# Nanobody replacements against an actinomycete phosphopantetheine-binding protein

An arginine, with its long, positively charged side chain, marks one edge of this site on a phosphopantetheine-binding protein from Actinomycetes. It sits in a loop with a valine and a proline, beside helices that offer both hydrophobic and charged residues. The binder is a 112-residue nanobody, numbered sequentially rather than by an antibody scheme. All structures here are computed, and every statement about binding comes from a prediction of the interface, not a measurement.

Target sequence: MSVEELARLVAGVWAELLGVEVGVDDDFYGLGGHSLIAVRTAARLRAELGLRVPVRVIMENPTPNALAALLADAVASAAR

Starting nanobody: EVQLVESGGGLVQAGGSLRLSCVASGIIVEDHDFAWYRQPPGNERDWVATIFHRYTFYADSVKGRFTVSRDNAKNTLYLQMNSLEPEDTATYYCWDDEEEIWGQGTLVTVSS

The two are predicted to dock like this:
């Protein structure tokens, strides 16, 4: 899965959870995101991709592009 | 049985440094993600730092002063604490994010 595809997946998850359209550079907190939304995001990433992502990591990477770039790099390192 | 054991706490003067250790058994530290939390006296447990794969993240209050790292040869997680302040006084806990377990804690007291 490319960084672009992962960013769109994250944006789609946030759009569903927040009830607004979410662009890949939109700030999670500016859209009304908070820790409960981050918890639900972590659950969705685990369910859909098998990725275990600490809630704090989601909160510290608050755009779909930023989170996707970090996760894609982490997955590539683990696969080795 | 998975266990985490913190050590390295103690009494230190403001401006000083300490390195905390979290020794793991039953798991391989290289393969897990971890966090440090702290509980000041009479308060709730607060997040301090996270290590996720090669990435580290810090609470604003400790950024630039604290560093989390792994020592894979010793199966140990470290928290290096520099420029300590009295507000850093707390019991420090390591947390394994995959196993969802805490260590027993190590007390850090920072005096002025």
């Amino acid at each position: 899965m490319s960084v672009e595809e992962l960013a769109r997946l994250v944006a789609g998850v946030w759009a569903e959870l927040l009830g607004v359209e979410v662009g890949v550079d939109d700030d999670f907190y500016g859209l009304g995101g908070h820790s409960l939304i981050a918890v639900r995001t972590a659950a969705r990433l685990r369910a859909e991709l098998g990725l275990r992502v600490p809630v704090r990591v989601i909160m510290e990477n608050p755009t779909p592009n930023a989170l996707a770039a970090l996760l894609a790099d982490a997955v590539a390192s683990a696969a080795r | 049985e998975v266990q985490l054991v913190e050590s390295g706490g103690g009494l230190v003067q403001a401006g000083g440094s300490l390195r905390l250790s979290c020794v793991a058994s039953g798991i391989i530290v290289e393969d897990h993600d971890f966090a440090w939390y702290r509980q000041p006296p009479g308060n709730e447990r607060d997040w301090v730092a996270t290590i996720f794969h090669r990435y580290t993240f810090y609470a604003d209050s400790v950024k630039g002063r604290f560093t989390v790292s792994r020592d894979n040869a010793k199966n140990t997680l470290y928290l290096q604490m520099n420029s300590l302040e009295p507000e850093d006084t707390a019991t420090y806990y390591c947390w394994d994010d995959e196993e969802e377990i805490w260590g027993q804690g190590t007390l850090v007291t920072v005096s002025s």

At the start, the nanobody's CDR3 meets that arginine, target Arg52, through Asp97, Glu98 and Glu100. In CDR2, Phe52 lies against target Pro54, Val57, Leu70, Leu71 and Ala74, with Tyr55 and Phe57 nearby. Framework Trp47 rests on target Arg56 and Glu60. Each mutant is made from and compared with the baseline, the best design up to that point, and all replacements are in the nanobody.

(1) With isoleucine in place of Phe57 and aspartate in place of Glu100, predicted binding is reduced. Ile57 still touches target Val57 and Glu60 but trades Leu70 for Arg56. The shorter Asp100 loses the salt bridge to target Arg52, although the nanobody's Asp97 gains one, and its Tyr55 loses a hydrogen bond to target Asp73. Either replacement could be responsible.

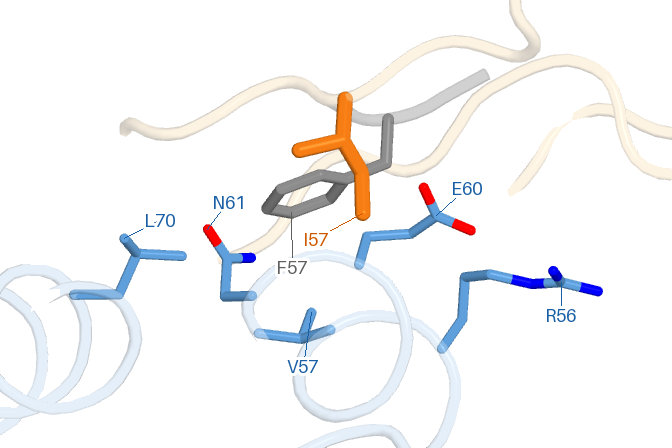
Isoleucine in place of Phe57 near target Arg56, Val57, Glu60 and Leu70, with the old side chain gray, the new one orange and target residues blue. Here and below, any dashes link polar atoms that lie close in one sampled model; the text follows the consensus of the predictions, so the two can differ.

(2) Leucine in place of Phe52 greatly reduces predicted binding. The original ring spans a hydrophobic patch from target Pro54 to Ala74, and without it the model cannot place the nanobody with confidence. Leucine is also hydrophobic, so the ring's size and flat shape probably matter.

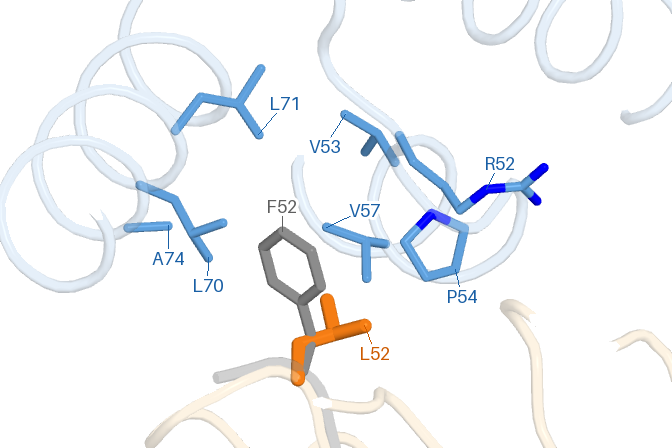
Leucine in place of Phe52, overlaid on the baseline pose beside target Pro54, Val57, Leu70, Leu71 and Ala74.

(3) Alanine in place of Phe57 and aspartate in place of Glu98 leave predicted binding reduced. Ala57 gives up the ring's contacts with target Val57, Glu60 and Leu70, while Asp98 only grazes target Arg52. The nanobody's Tyr55 exchanges its hydrogen bond to target Asp73 for one to Asn61, and its Phe52 gains target Val53 but loses Leu70 and Leu71. Thinner packing is a plausible cause.

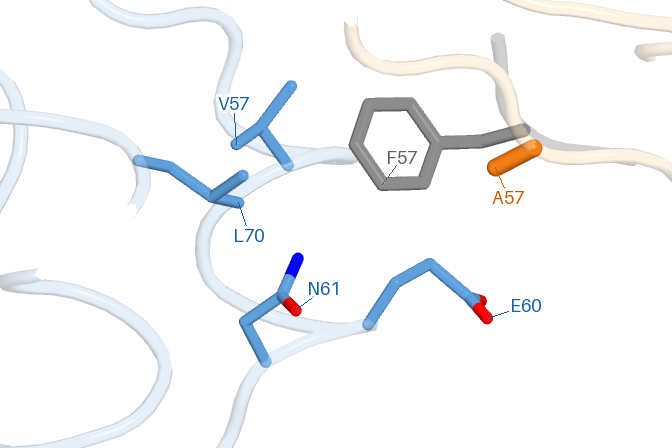
Alanine in place of Phe57, with target Val57, Glu60, Asn61 and Leu70.

(4) For asparagine in place of Phe52 with alanine in place of Glu98, predicted binding is sharply reduced. No reliable pose emerges. A small polar amide seems a poor cover for the hydrophobic patch, though shortening residue 98, which lay against target Arg52, may contribute.

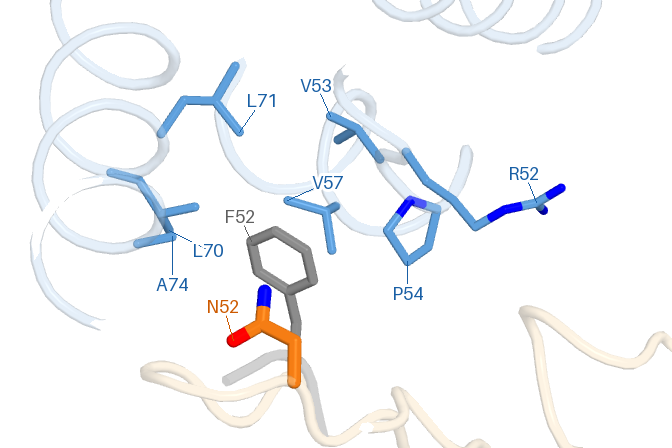
Asparagine in place of Phe52, overlaid on the baseline pose near target Pro54, Val57, Leu70 and Ala74.

(5) Leucine in place of Phe34 and methionine in place of Phe57 improve predicted binding. Residue 34, in CDR1, has no steady target contact before or after. Met57 keeps target Val57 and Glu60 but lets go of Leu70. The nanobody's Asp33 now reaches target Pro54, and its Phe52 trades target Leu71 for Val53. A flexible methionine may let the surfaces settle together, but an indirect effect of Leu34 is also possible. Both enter the baseline.

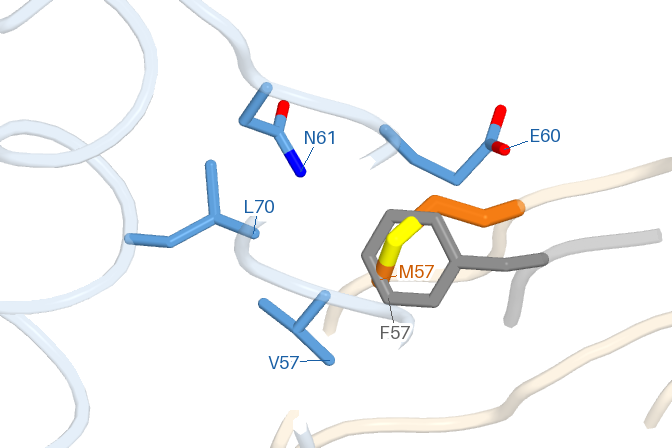
Methionine in place of Phe57, with target Val57, Glu60, Asn61 and Leu70.

(6) With asparagine in place of Phe52 and leucine in place of Tyr55, predicted binding is much reduced. The pose becomes uncertain. Phe52 had covered the hydrophobic patch and Tyr55 had rested on target Leu70 and Asp73. Given mutant 2, losing Phe52 could be enough to explain this.

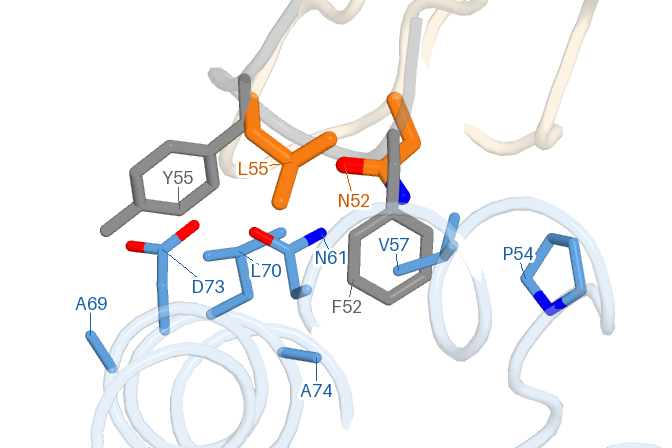
Asparagine in place of Phe52 and leucine in place of Tyr55, overlaid on the baseline pose near target Val57, Leu70, Asp73 and Ala74.

(7) Leucine in place of Phe52, paired with histidine in place of Tyr55, reduces predicted binding severely. Again the model finds no convincing arrangement. A polar ring beside target Leu70 and Asp73 does not appear to make up for the phenylalanine missing from the patch.

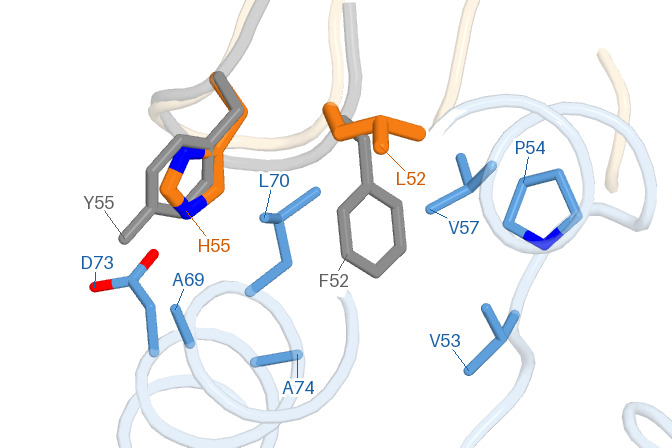
Leucine in place of Phe52 and histidine in place of Tyr55, overlaid on the baseline pose near target Val57, Leu70, Asp73 and Ala74.

(8) With serine in place of Tyr55, predicted binding is improved. The tyrosine lay against target Leu70 and Asp73, whereas serine only brushes them, so added contact does not explain the gain. A small side chain may relieve crowding against this helix. Ser55 joins the baseline.

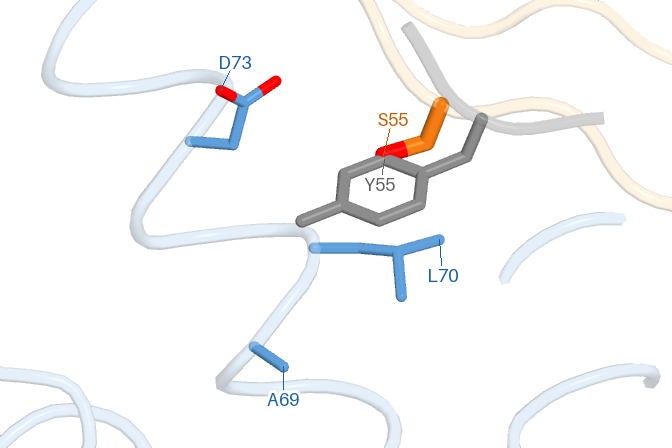
Serine in place of Tyr55, with target Ala69, Leu70 and Asp73.

(9) Tryptophan in place of both Asp97 and Glu98 leaves predicted binding greatly reduced. The nanobody has no dependable pose. Asp97 had made a salt bridge and a backbone hydrogen bond with target Arg52 and touched Pro54, while Glu98 lay along the arginine. The bulky rings remove that charge pairing and may not fit against the loop.

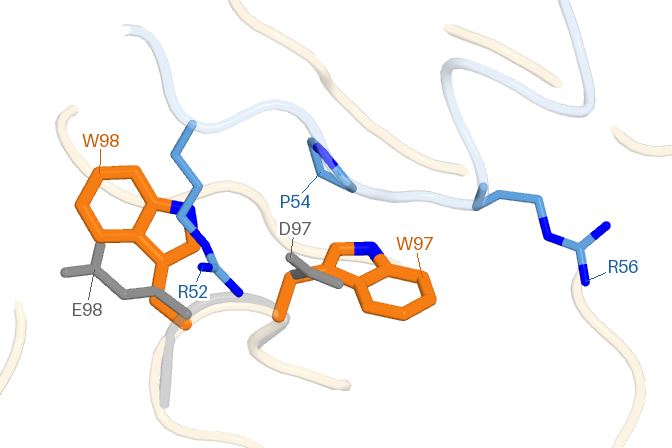
Tryptophan in place of Asp97 and Glu98, overlaid on the baseline pose beside target Arg52, Pro54 and Arg56.

(10) With methionine in place of Phe52 and asparagine in place of Asp97, predicted binding is steeply reduced. The model cannot settle on a pose. Methionine lacks the flat face that covered the patch, and neutral asparagine cannot form a salt bridge with target Arg52. Their effects cannot be separated.

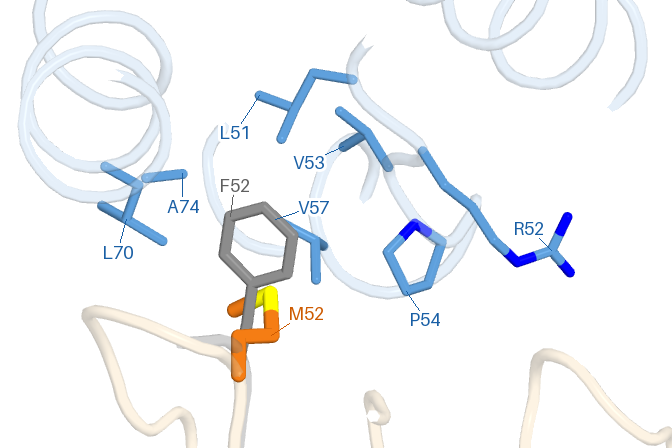
Methionine in place of Phe52, overlaid on the baseline pose near target Val53, Pro54, Val57, Leu70 and Ala74.

(11) Histidine in place of Thr50 reduces predicted binding by a wide margin. This CDR2 threonine only skims target Arg56 and Val57, yet its replacement leaves no trustworthy pose. There is probably too little room for a ring, so even a light contact can mark a tight spot.

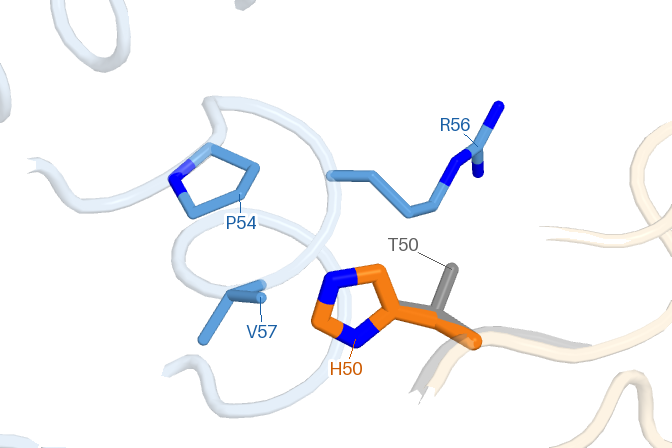
Histidine in place of Thr50, overlaid on the baseline pose beside target Pro54, Arg56 and Val57.

(12) With arginine in place of Glu30 and lysine in place of Glu98, predicted binding is improved. Residue 30, in CDR1, stays clear of the target, and Lys98 lies against target Arg52 as the glutamate did. The contacts do not explain the gain, but they suggest that position 98 needs no negative charge. Both replacements are carried forward.

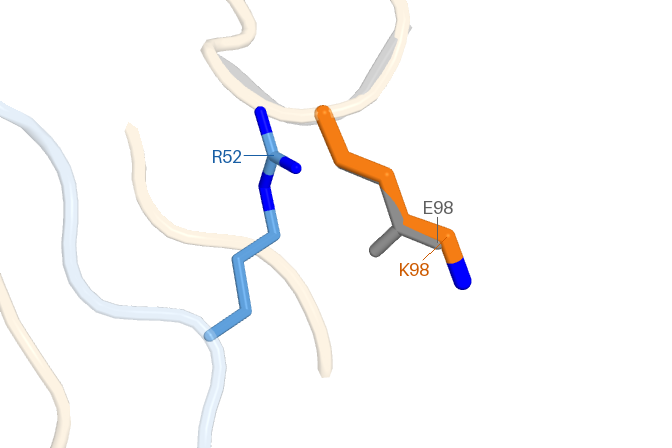
Lysine in place of Glu98, beside target Arg52.

(13) Histidine in place of Met57 and asparagine in place of Tyr58 strongly reduce predicted binding. The complex is no longer modelled with confidence. Met57 had rested on target Val57, while Tyr58 hardly reached target Glu60. A polar ring may suit the valine poorly, or losing the tyrosine may unsettle CDR2.

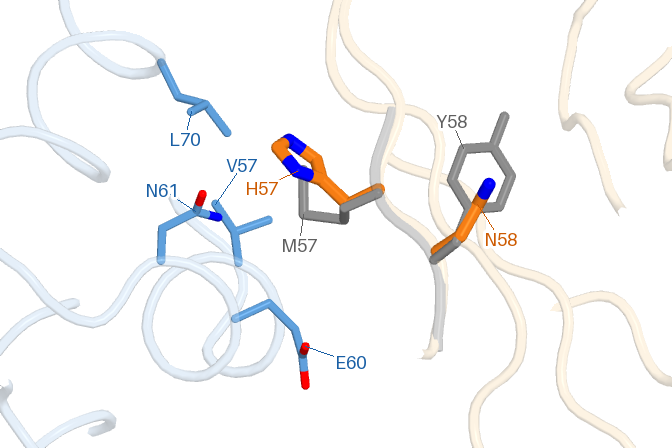
Histidine in place of Met57 and asparagine in place of Tyr58, overlaid on the baseline pose near target Val57, Glu60, Asn61 and Leu70.

(14) Glutamate in place of His32 leaves predicted binding essentially unchanged. Neither side chain makes steady contact with the target, which fits a CDR1 position outside the interface. The baseline keeps His32.

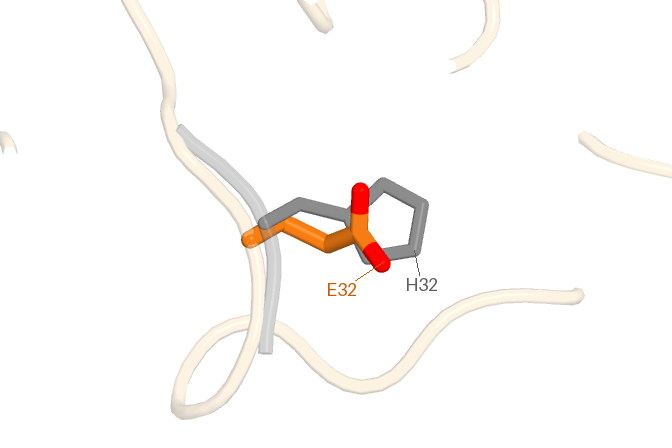
Glutamate in place of His32, with no target residue near enough to be drawn.

(15) For leucine in place of Phe52 with glutamine in place of Asp97, predicted binding is heavily reduced. No credible pose results. Leucine alone had this effect in mutant 2, so little can be learned about glutamine, though it removes the charge facing target Arg52.

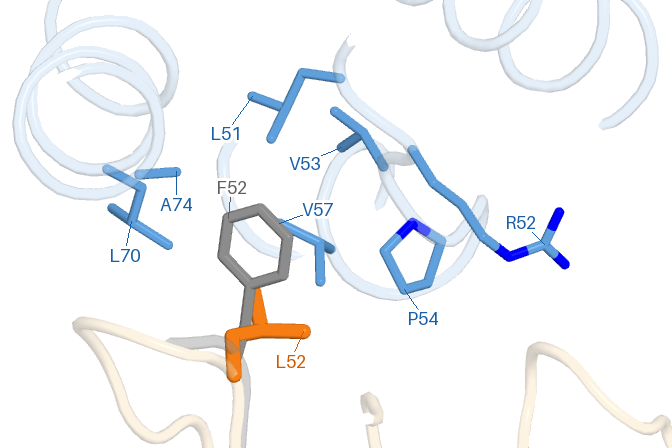
Leucine in place of Phe52, overlaid on the baseline pose near target Val53, Pro54, Val57, Leu70 and Ala74.

(16) With serine in place of Asp33, predicted binding is about the same. Both side chains touch target Pro54, so that contact seems not to need a charge. The nanobody's His53 gains a contact with target Ser77 and its Glu100 a salt bridge with target Arg52, without a clear benefit. Asp33 stays.

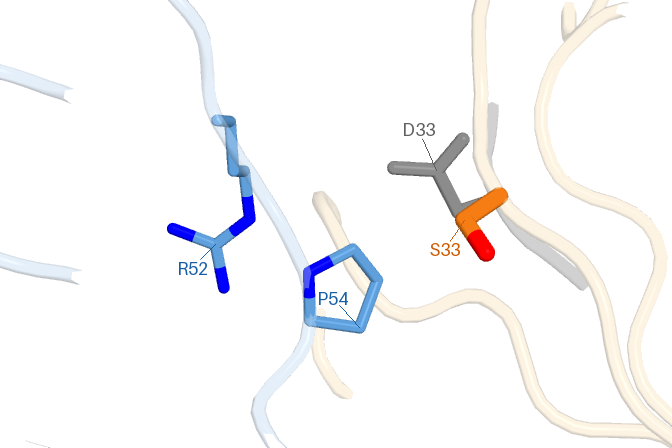
Serine in place of Asp33, with target Arg52 and Pro54.

(17) Histidine in place of Ser55 and glutamate in place of Asp97 leave predicted binding greatly reduced. His55 keeps target Leu70 and adds a hydrogen bond to Asp73, and the nanobody's Met57 touches target Glu60. Glu97, however, retains only target Pro54, losing both the salt bridge and the backbone hydrogen bond to Arg52. The longer acid probably has the wrong geometry, although renewed bulk at position 55 may also cost something.

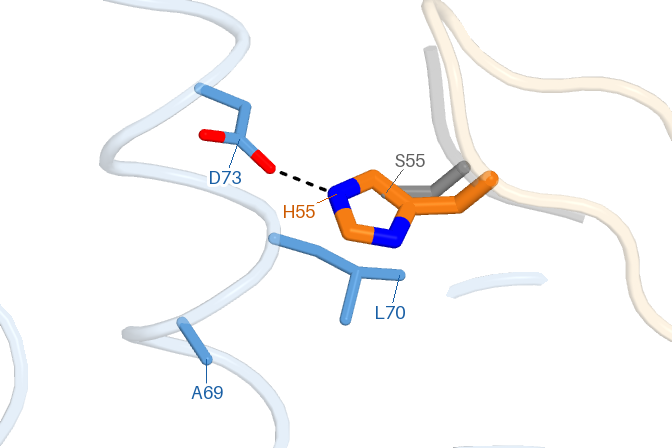
Histidine in place of Ser55, with target Ala69, Leu70 and Asp73.

The best design overall is mutant 12, which differs from the start by Arg30, Leu34, Ser55, Met57 and Lys98. Its predicted binding is greatly improved over the starting nanobody, and its interface is modelled with confidence.

Final nanobody: EVQLVESGGGLVQAGGSLRLSCVASGIIVRDHDLAWYRQPPGNERDWVATIFHRSTMYADSVKGRFTVSRDNAKNTLYLQMNSLEPEDTATYYCWDDKEEIWGQGTLVTVSS

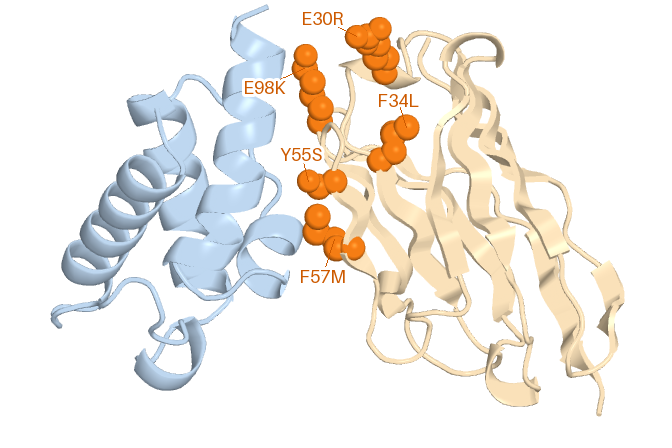
The whole final complex, with the target pale blue, the nanobody pale orange and the side chains that differ from the start as orange spheres.

The predictions favor a nanobody with phenylalanine at position 52, covering target Val53, Pro54, Val57, Leu70 and Ala74. They also favor aspartate at 97, paired with target Arg52, although that position is only ever changed alongside another. Around these, the preferred design has a small serine at 55 by target Leu70, a flexible, hydrophobic methionine at 57 on target Val57, and a long side chain at 98, where a positive charge is tolerated. The nanobody's Trp47, on target Arg56 and Glu60, and its Arg54, in a salt bridge with target Asp73, also line the final interface but are untested. Nanobody positions 32 and 33 accept the replacements tried. The changes to avoid are leucine or other non-aromatic residues at 52, a bulky ring such as histidine at 50 and, less certainly, a polar ring at 57 or any change to the charge or length of Asp97.